Scientist: The target is a DUF4296 domain-containing protein from Bacteroidota, and the starting design is a minibinder of 93 residues.

Target sequence: MKYICLLFCFFAFSCKQKDTIPSSIIPPEEMEKILFEANMAEEFVNNYVMRDRSKNKETEVRREYEKIFFMHGITEQQFKKSYDFYRSHPDIYKMLMDSLDAKAQRKRSETYSMPD

Starting binder: DVYEELLLSILKEAAKNAAPEFKAAAKAEDPNDISSYSPEMVFPVSDALYDVMKERGLTKETVAKMSDEELEAVRAATLKKLVEQGIIEEPSQ

Predicted starting complex, target first:
Amino acid sequence: MKYICLLFCFFAFSCKQKDTIPSSIIPPEEMEKILFEANMAEEFVNNYVMRDRSKNKETEVRREYEKIFFMHGITEQQFKKSYDFYRSHPDIYKMLMDSLDAKAQRKRSETYSMPD
Amino acid sequence: DVYEELLLSILKEAAKNAAPEFKAAAKAEDPNDISSYSPEMVFPVSDALYDVMKERGLTKETVAKMSDEELEAVRAATLKKLVEQGIIEEPSQ
């Protein structure tokens, strides 16, 4: 009895996640990479590029996004459509944001020279 | 990922040959991990690679299909740009 219930629950979870993301939407794994790169680029603009007071923050951030889109072979329209899709699906969006936060925490840990 | 390996390969060589004003930024806790490099080194290196790729009409997808000779050509062109920009000194030949 208990083994049948456990097996059923595992199969149900696997099938549902694959069927909910249209082929026109950037896959979650690639979307995570793009968002992580975008966060790093915004940090770079804020901390280094904006030391030049003649530069406009929104312009420089847009330039960094353009480079990211080019390297990933996507358009701004594909990115916006995918971002809107994930925001409209809170379960998937939360999973994506939690993964990004975990990545950011690992990077901070690695940057500090602390004895463990 | 072929693109990440290419970027890491360039970053290692750039850090080895960093110009004097970039030597502090060229230090990495783990030289095999892109995330351990300073943004002051990573972004100029990735910028140079972006310029080379854009000039040649390359993307992450096309780089994944490249031969070793083609990848070496992109790597060499990127290092040449970094020398021209004063970010690194000419690698030993």

What is the site like?

Colleague: It is a helical surface where the target's M40, F44, Y48, F70 and M71 lie among charged residues such as E64 and K67. The binder meets it mainly through helix 3. Every structure and binding effect we discuss is predicted by computation, not measured. Each trial is compared with the parent, the best design so far.

Scientist: What does Y to R at position 50, in helix 3, do?

Colleague: It is predicted to be tolerated, with some doubt, and the parent stays. The binder's Y50 lies against target K67, F70 and M71, but the arginine variant cannot be placed reliably, so the tie says little about whether the ring is dispensable.

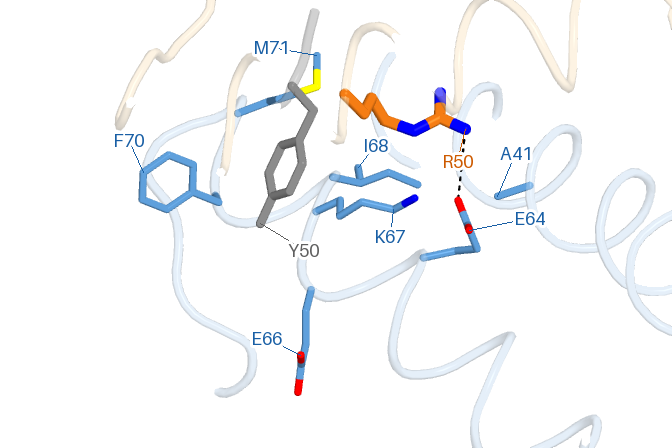
Y to R at position 50, with the old side chain gray, the new one orange and target residues, including K67, F70 and M71, blue. Here and below, any dashes link polar atoms that lie close in one sampled model; the description keeps to bonds found in a majority of the models.

Scientist: And S to D at position 35, in a loop, together with P to L at position 44, in helix 3?

Colleague: Predicted affinity increases greatly, and both are carried forward. The proline has no consistent partner, whereas leucine rests on target F44 and Y48. Serine grazes target K107, and aspartate finds no lasting contact here. Binder F22 now reaches target Y48, binder P39 reaches target K107, and binder E40 moves from target Y48 to F44. Leucine plausibly helps by covering aromatic surface and favoring a helix, but the trial does not separate the substitutions.

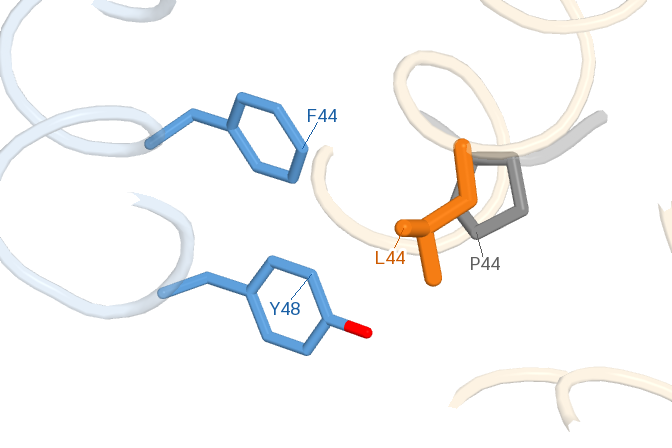
P to L at position 44, with target F44 and Y48.

Scientist: What about K to W at position 60, in helix 4?

Colleague: That gives a poorer predicted binder, so lysine stays. Both side chains touch target M71 and hydrogen-bond to its backbone, but tryptophan loses the contact with target F70. A flexible chain may fit this spot more easily than a broad, rigid ring.

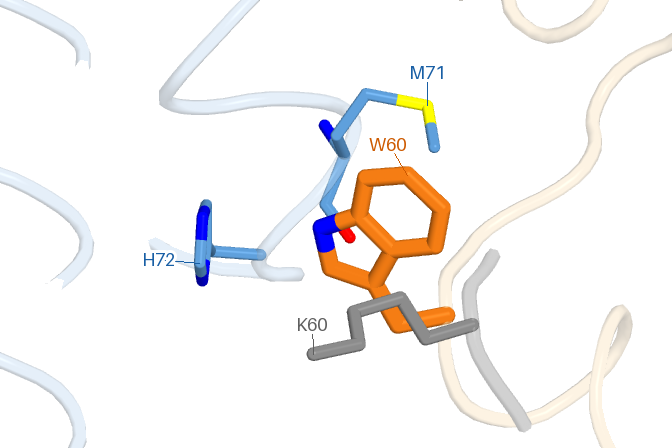
K to W at position 60, with target M71 and H72 and the old binder laid onto the new pose.

Scientist: How does Y to F at position 50 fare?

Colleague: It is predicted to be harmless, though it does not replace the parent. The ring still lies on target K67 and F70 and also meets target E66, which gains a salt bridge with binder K54. The tyrosine hydroxyl seems to add little.

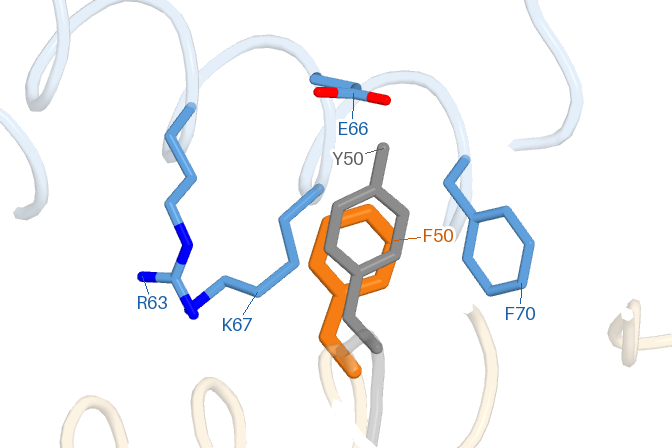
Y to F at position 50, with target R63, E66, K67 and F70.

Scientist: What happens with S to F at position 46, in helix 3?

Colleague: The variant is far superior by the score and becomes the parent. Serine touches and hydrogen-bonds to target K67. Phenylalanine gives up that bond and spreads across target K67, I68 and M71, so burying nonpolar surface probably outweighs the loss. Nearby, binder P39 gains target E43 and binder E40 returns to target Y48. The gain comes even though binder D51 loses its salt bridge to target R63 and binder D33 approaches the like-charged target E110.

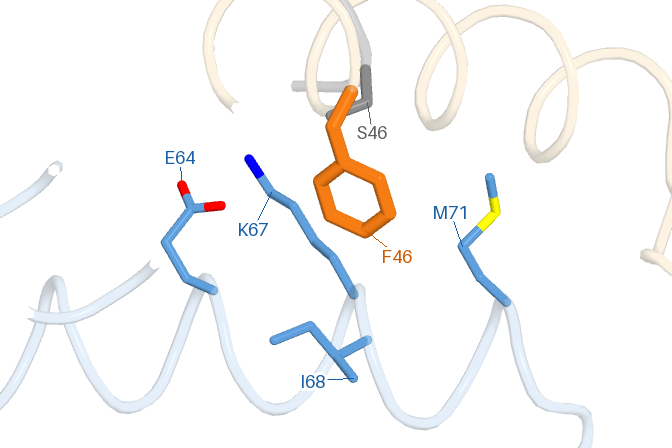
S to F at position 46, with target E64, K67, I68 and M71.

Scientist: Take E to Y at position 4, in helix 1, along with F to D at position 46.

Colleague: The pair is predicted to be very damaging and is dropped. In the parent, E4 forms a salt bridge with target K33, and F46 covers target K67, I68 and M71. The variant has no trustworthy pose. Losing the charge pair could hurt, as could putting a carboxylate against nonpolar residues, but the blame cannot be divided.

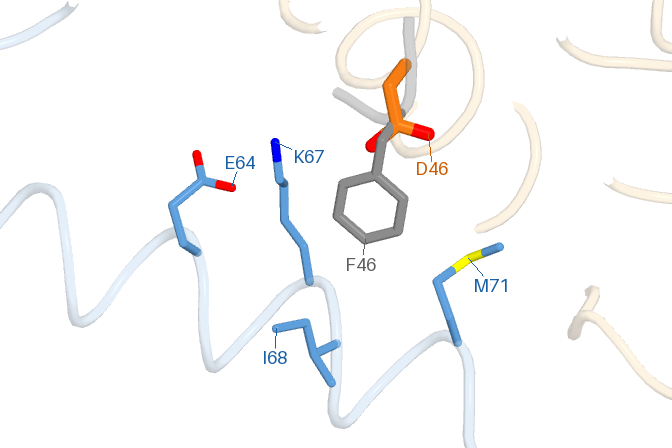
F to D at position 46, with target E64, K67, I68 and M71.

Scientist: And F to W at position 46, alone?

Colleague: Predicted affinity decreases sharply, so phenylalanine remains. Tryptophan keeps target M71 but trades K67 and I68 for E37, and binder F43 loses target I68 too. The space appears to suit a phenyl ring, with serine too small to fill it and tryptophan too bulky to sit the same way.

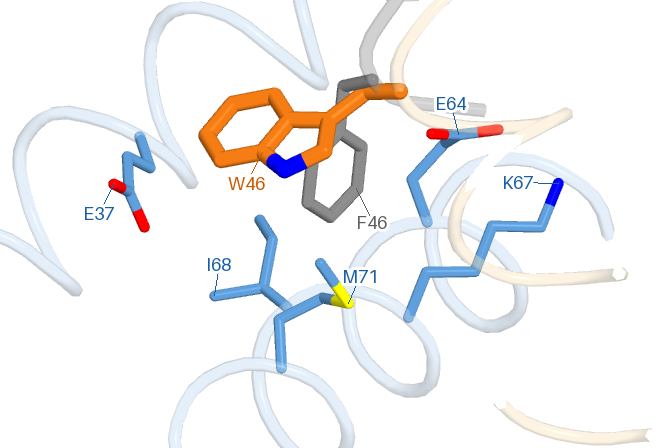
F to W at position 46, with target E37, K67, I68 and M71.

Scientist: What does D to W at position 47, in helix 3, give?

Colleague: A much poorer predicted binder, which is set aside. The aspartate forms a salt bridge with target K67, despite lying near the negative target E64. Tryptophan removes that pairing and adds bulk between charged residues. Either might matter, but the modelled pose is too uncertain to tell.

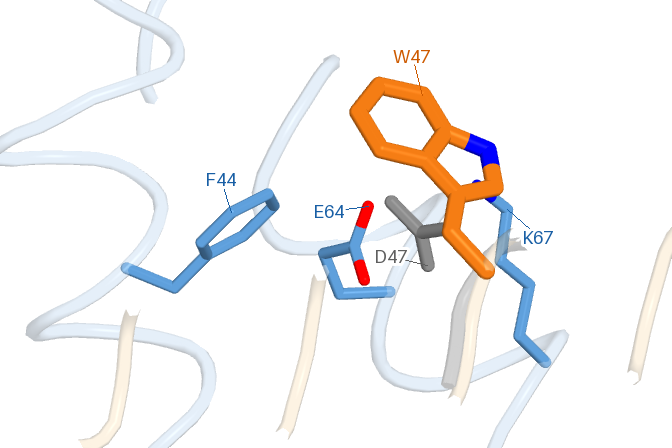
D to W at position 47, with target F44, E64 and K67.

Scientist: How about V to F at position 42, also in helix 3?

Colleague: It is predicted to be advantageous and joins the parent. Valine only brushes target M40, while phenylalanine settles against both M40 and E37. The longer side chain probably closes a gap, and methionine is generally a good partner for an aromatic ring.

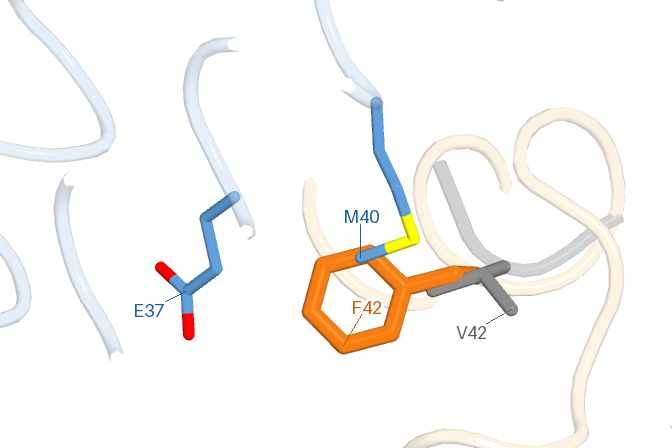
V to F at position 42, with target E37 and M40.

Scientist: What follows from K to M at position 60?

Colleague: Predicted affinity is about unchanged, and the parent stands. In this parent the lysine pairs with target E30 and leans on target H72, whereas methionine lies against target M71. Given the tryptophan result, a slender, flexible shape may count for more here than charge.

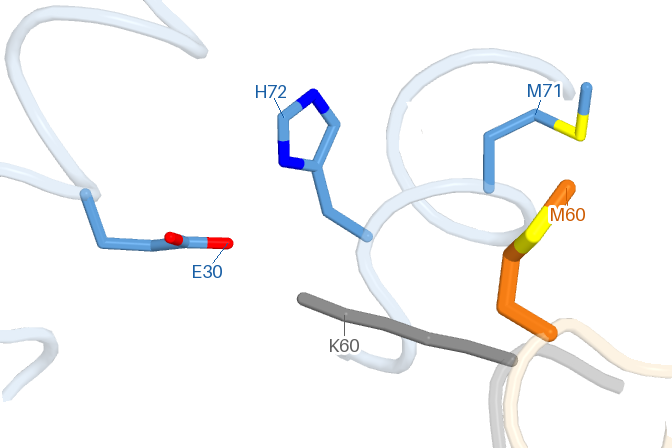
K to M at position 60, with target E30, M71 and H72.

Scientist: And D to I at position 35?

Colleague: It is level by the score, so aspartate is retained. By now binder D35 contacts target F36, forms a salt bridge with target K103 and makes a backbone hydrogen bond to target K107. Isoleucine loses the bridge but keeps these neighbors and adds target R106. Extra packing may offset the lost charge pair.

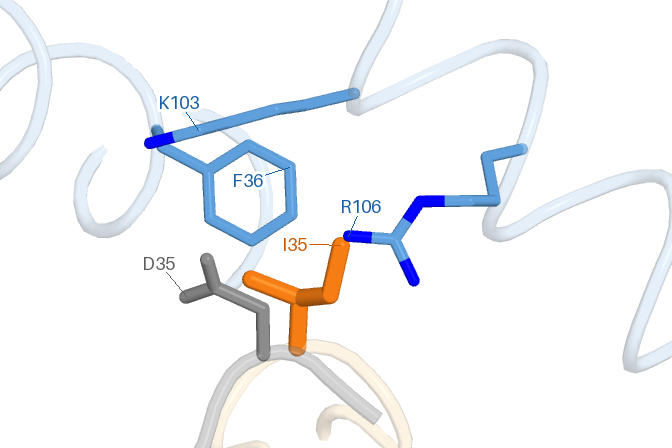
D to I at position 35, with target F36, K103 and R106.

Scientist: What about E to D at position 29, in the same loop?

Colleague: The substitution is predicted to be tolerated but is not carried forward. Either acid touches target E110. The shorter one puts its negative charge close to that of the target residue, apparently at little cost.

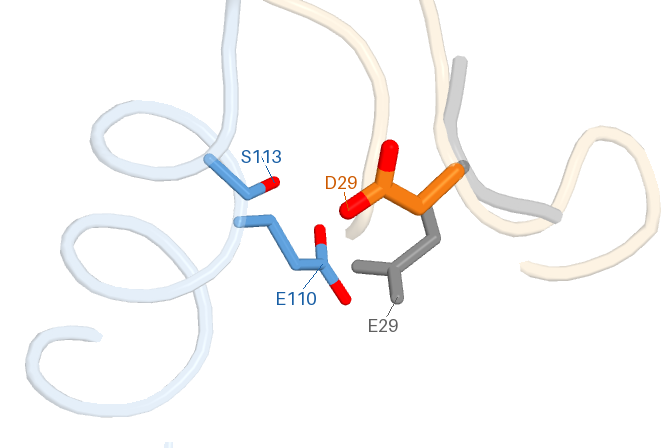
E to D at position 29, with target E110 and S113.

Scientist: How does S to Q at position 38, just before helix 3, turn out?

Colleague: Predicted affinity hardly moves, and serine stays. Both residues only skim target K107, so the longer polar side chain finds nothing new to hold.

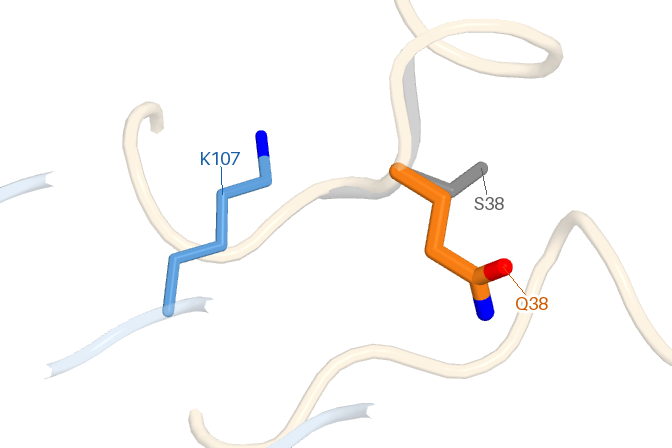
S to Q at position 38, with target K107.

Scientist: Consider F to W at position 43 with M to N at position 53, both in helix 3.

Colleague: That variant is far inferior by the score, and neither substitution is kept. Binder F43 nestles among target E37, M40, A41, F44 and I68. Tryptophan gains a hydrogen bond to target E64 but loses E37 and M40. Binder M53 rests on target M71, which asparagine scarcely reaches. Target Y48 also loses binder F22 and L44, and new contacts from binder E40 and K60 evidently do not compensate. Disturbed nonpolar packing is a likely cause, from either substitution or both.

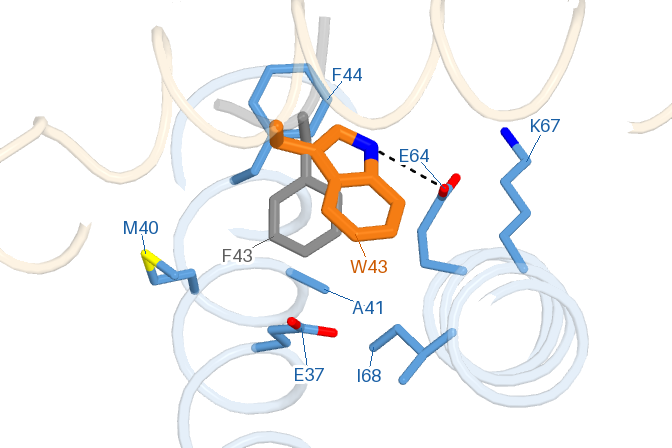
F to W at position 43, with target E37, M40, A41, F44, E64 and I68.

Scientist: What of F to G at position 46 with D to N at position 47?

Colleague: Together they are predicted to be harmful, and the parent is unchanged. Glycine leaves only a faint touch on target M71 where the ring spans K67, I68 and M71. Asparagine hydrogen-bonds to target E64 and touches target K67, without the salt bridge. Binder F43 loses target E37, while binder M53 gains target F70. The missing ring, glycine's weak helix preference and the lost charge could each contribute.

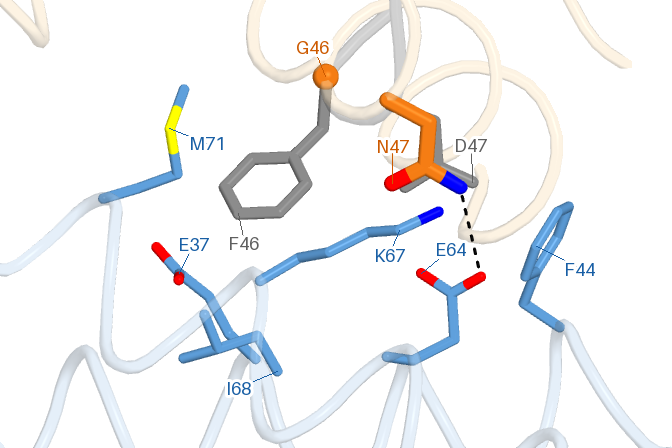
F to G at position 46 and D to N at position 47, with target E64, K67, I68 and M71.

Scientist: And E to K at position 40, in helix 3, with L to M at position 58, in the loop after it?

Colleague: They give an equally good predicted binder and are not adopted. Like the glutamate, lysine lies on target Y48. It adds target F44 but comes near the positive target R51, effects that may cancel. Position 58 stays at the fringe of target F70 either way, and binder M53 picks up that ring.

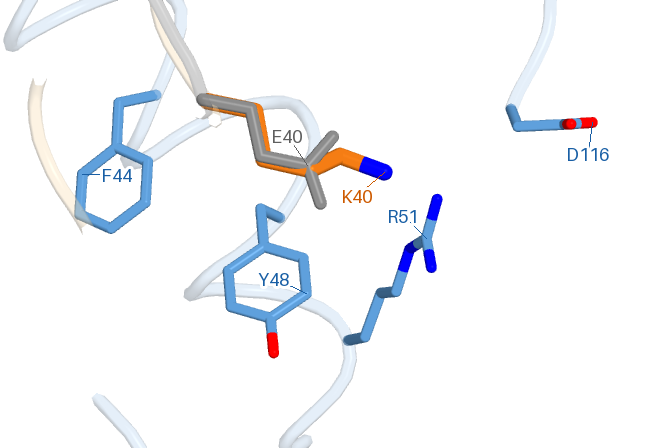
E to K at position 40, with target F44, Y48 and R51.

Scientist: What does K to F at position 54, in helix 3, do?

Colleague: Predicted affinity decreases greatly, so lysine is kept. Lysine touches target F70, and phenylalanine reaches target E66 and K67 as well, but the binder shifts. Its F46 and Y50 gain target E37, while its Y3 leaves target M71, its E4 loses the salt bridge to target K33, and its E29 leaves target E110. The extra local contact seems to come at the expense of the wider fit.

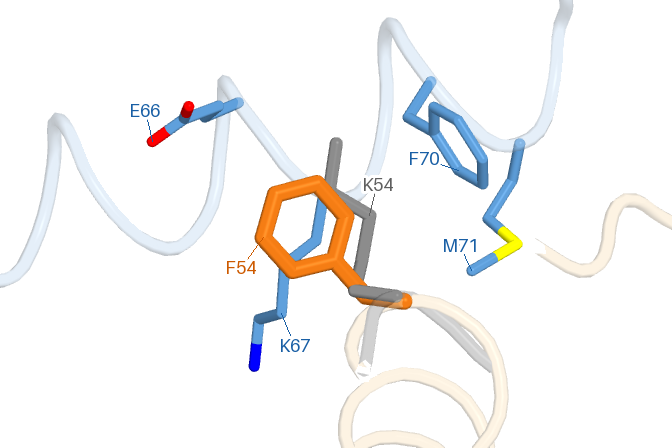
K to F at position 54, with target E66, K67, F70 and M71 and the old binder laid onto the new pose.

Scientist: How does D to Q at position 35 fare?

Colleague: It is predicted to be harmless, with no gain over the parent. Glutamine keeps the packing with target F36 and K103 and the backbone bond to target K107, and a hydrogen bond to K103 replaces the salt bridge. As with isoleucine, the negative charge looks optional.

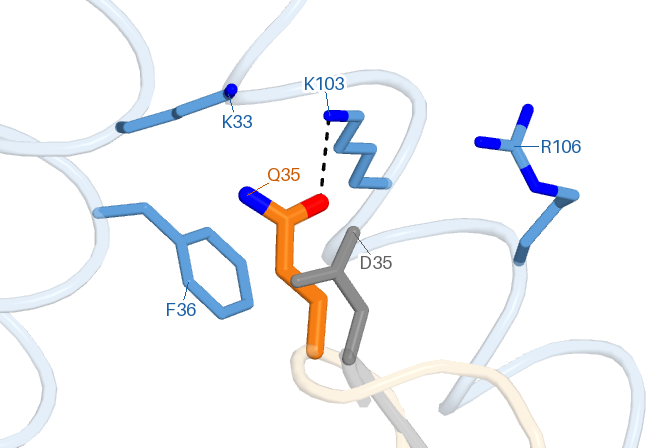
D to Q at position 35, with target K33, F36, K103 and R106.

Scientist: Which design is best overall?

Colleague: The one with S to D at position 35, V to F at position 42, P to L at position 44 and S to F at position 46. It is a far better predicted binder than the start, and its interface is modelled with confidence.

Its sequence is: DVYEELLLSILKEAAKNAAPEFKAAAKAEDPNDIDSYSPEMFFLVFDALYDVMKERGLTKETVAKMSDEELEAVRAATLKKLVEQGIIEEPSQ

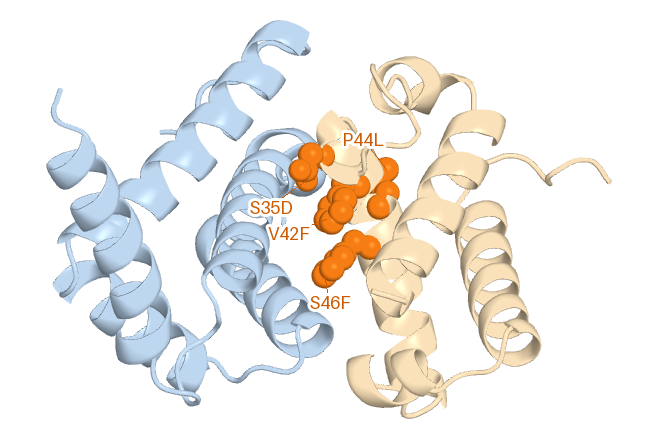
The whole final complex, with the target pale blue, the binder pale orange and side chains that differ from the start as orange spheres.

Scientist: So what does this target want from a binder?

Colleague: The predictions favor a closely fitted nonpolar face on binder helix 3. The clearest evidence is for phenylalanine at position 46, against target K67, I68 and M71, and at position 42, against target E37 and M40. They also favor binder L44 on target F44 and Y48, and retaining binder F43 and M53, though these are tested only in pairs. Binder D47 supplies a salt bridge to target K67 that seems worth keeping, and either tyrosine or phenylalanine serves at position 50.

The binder's loop positions 29, 35, 38 and 58, along with position 40, accept the substitutions tried, and position 60 takes lysine or methionine. The predictions argue against tryptophan at 46, 47 or 60, and possibly at 43, against phenylalanine at 54, and against tiny or polar residues at 46. Added bulk is favored where it appears to fill a gap and leaves the rest of the binder well seated.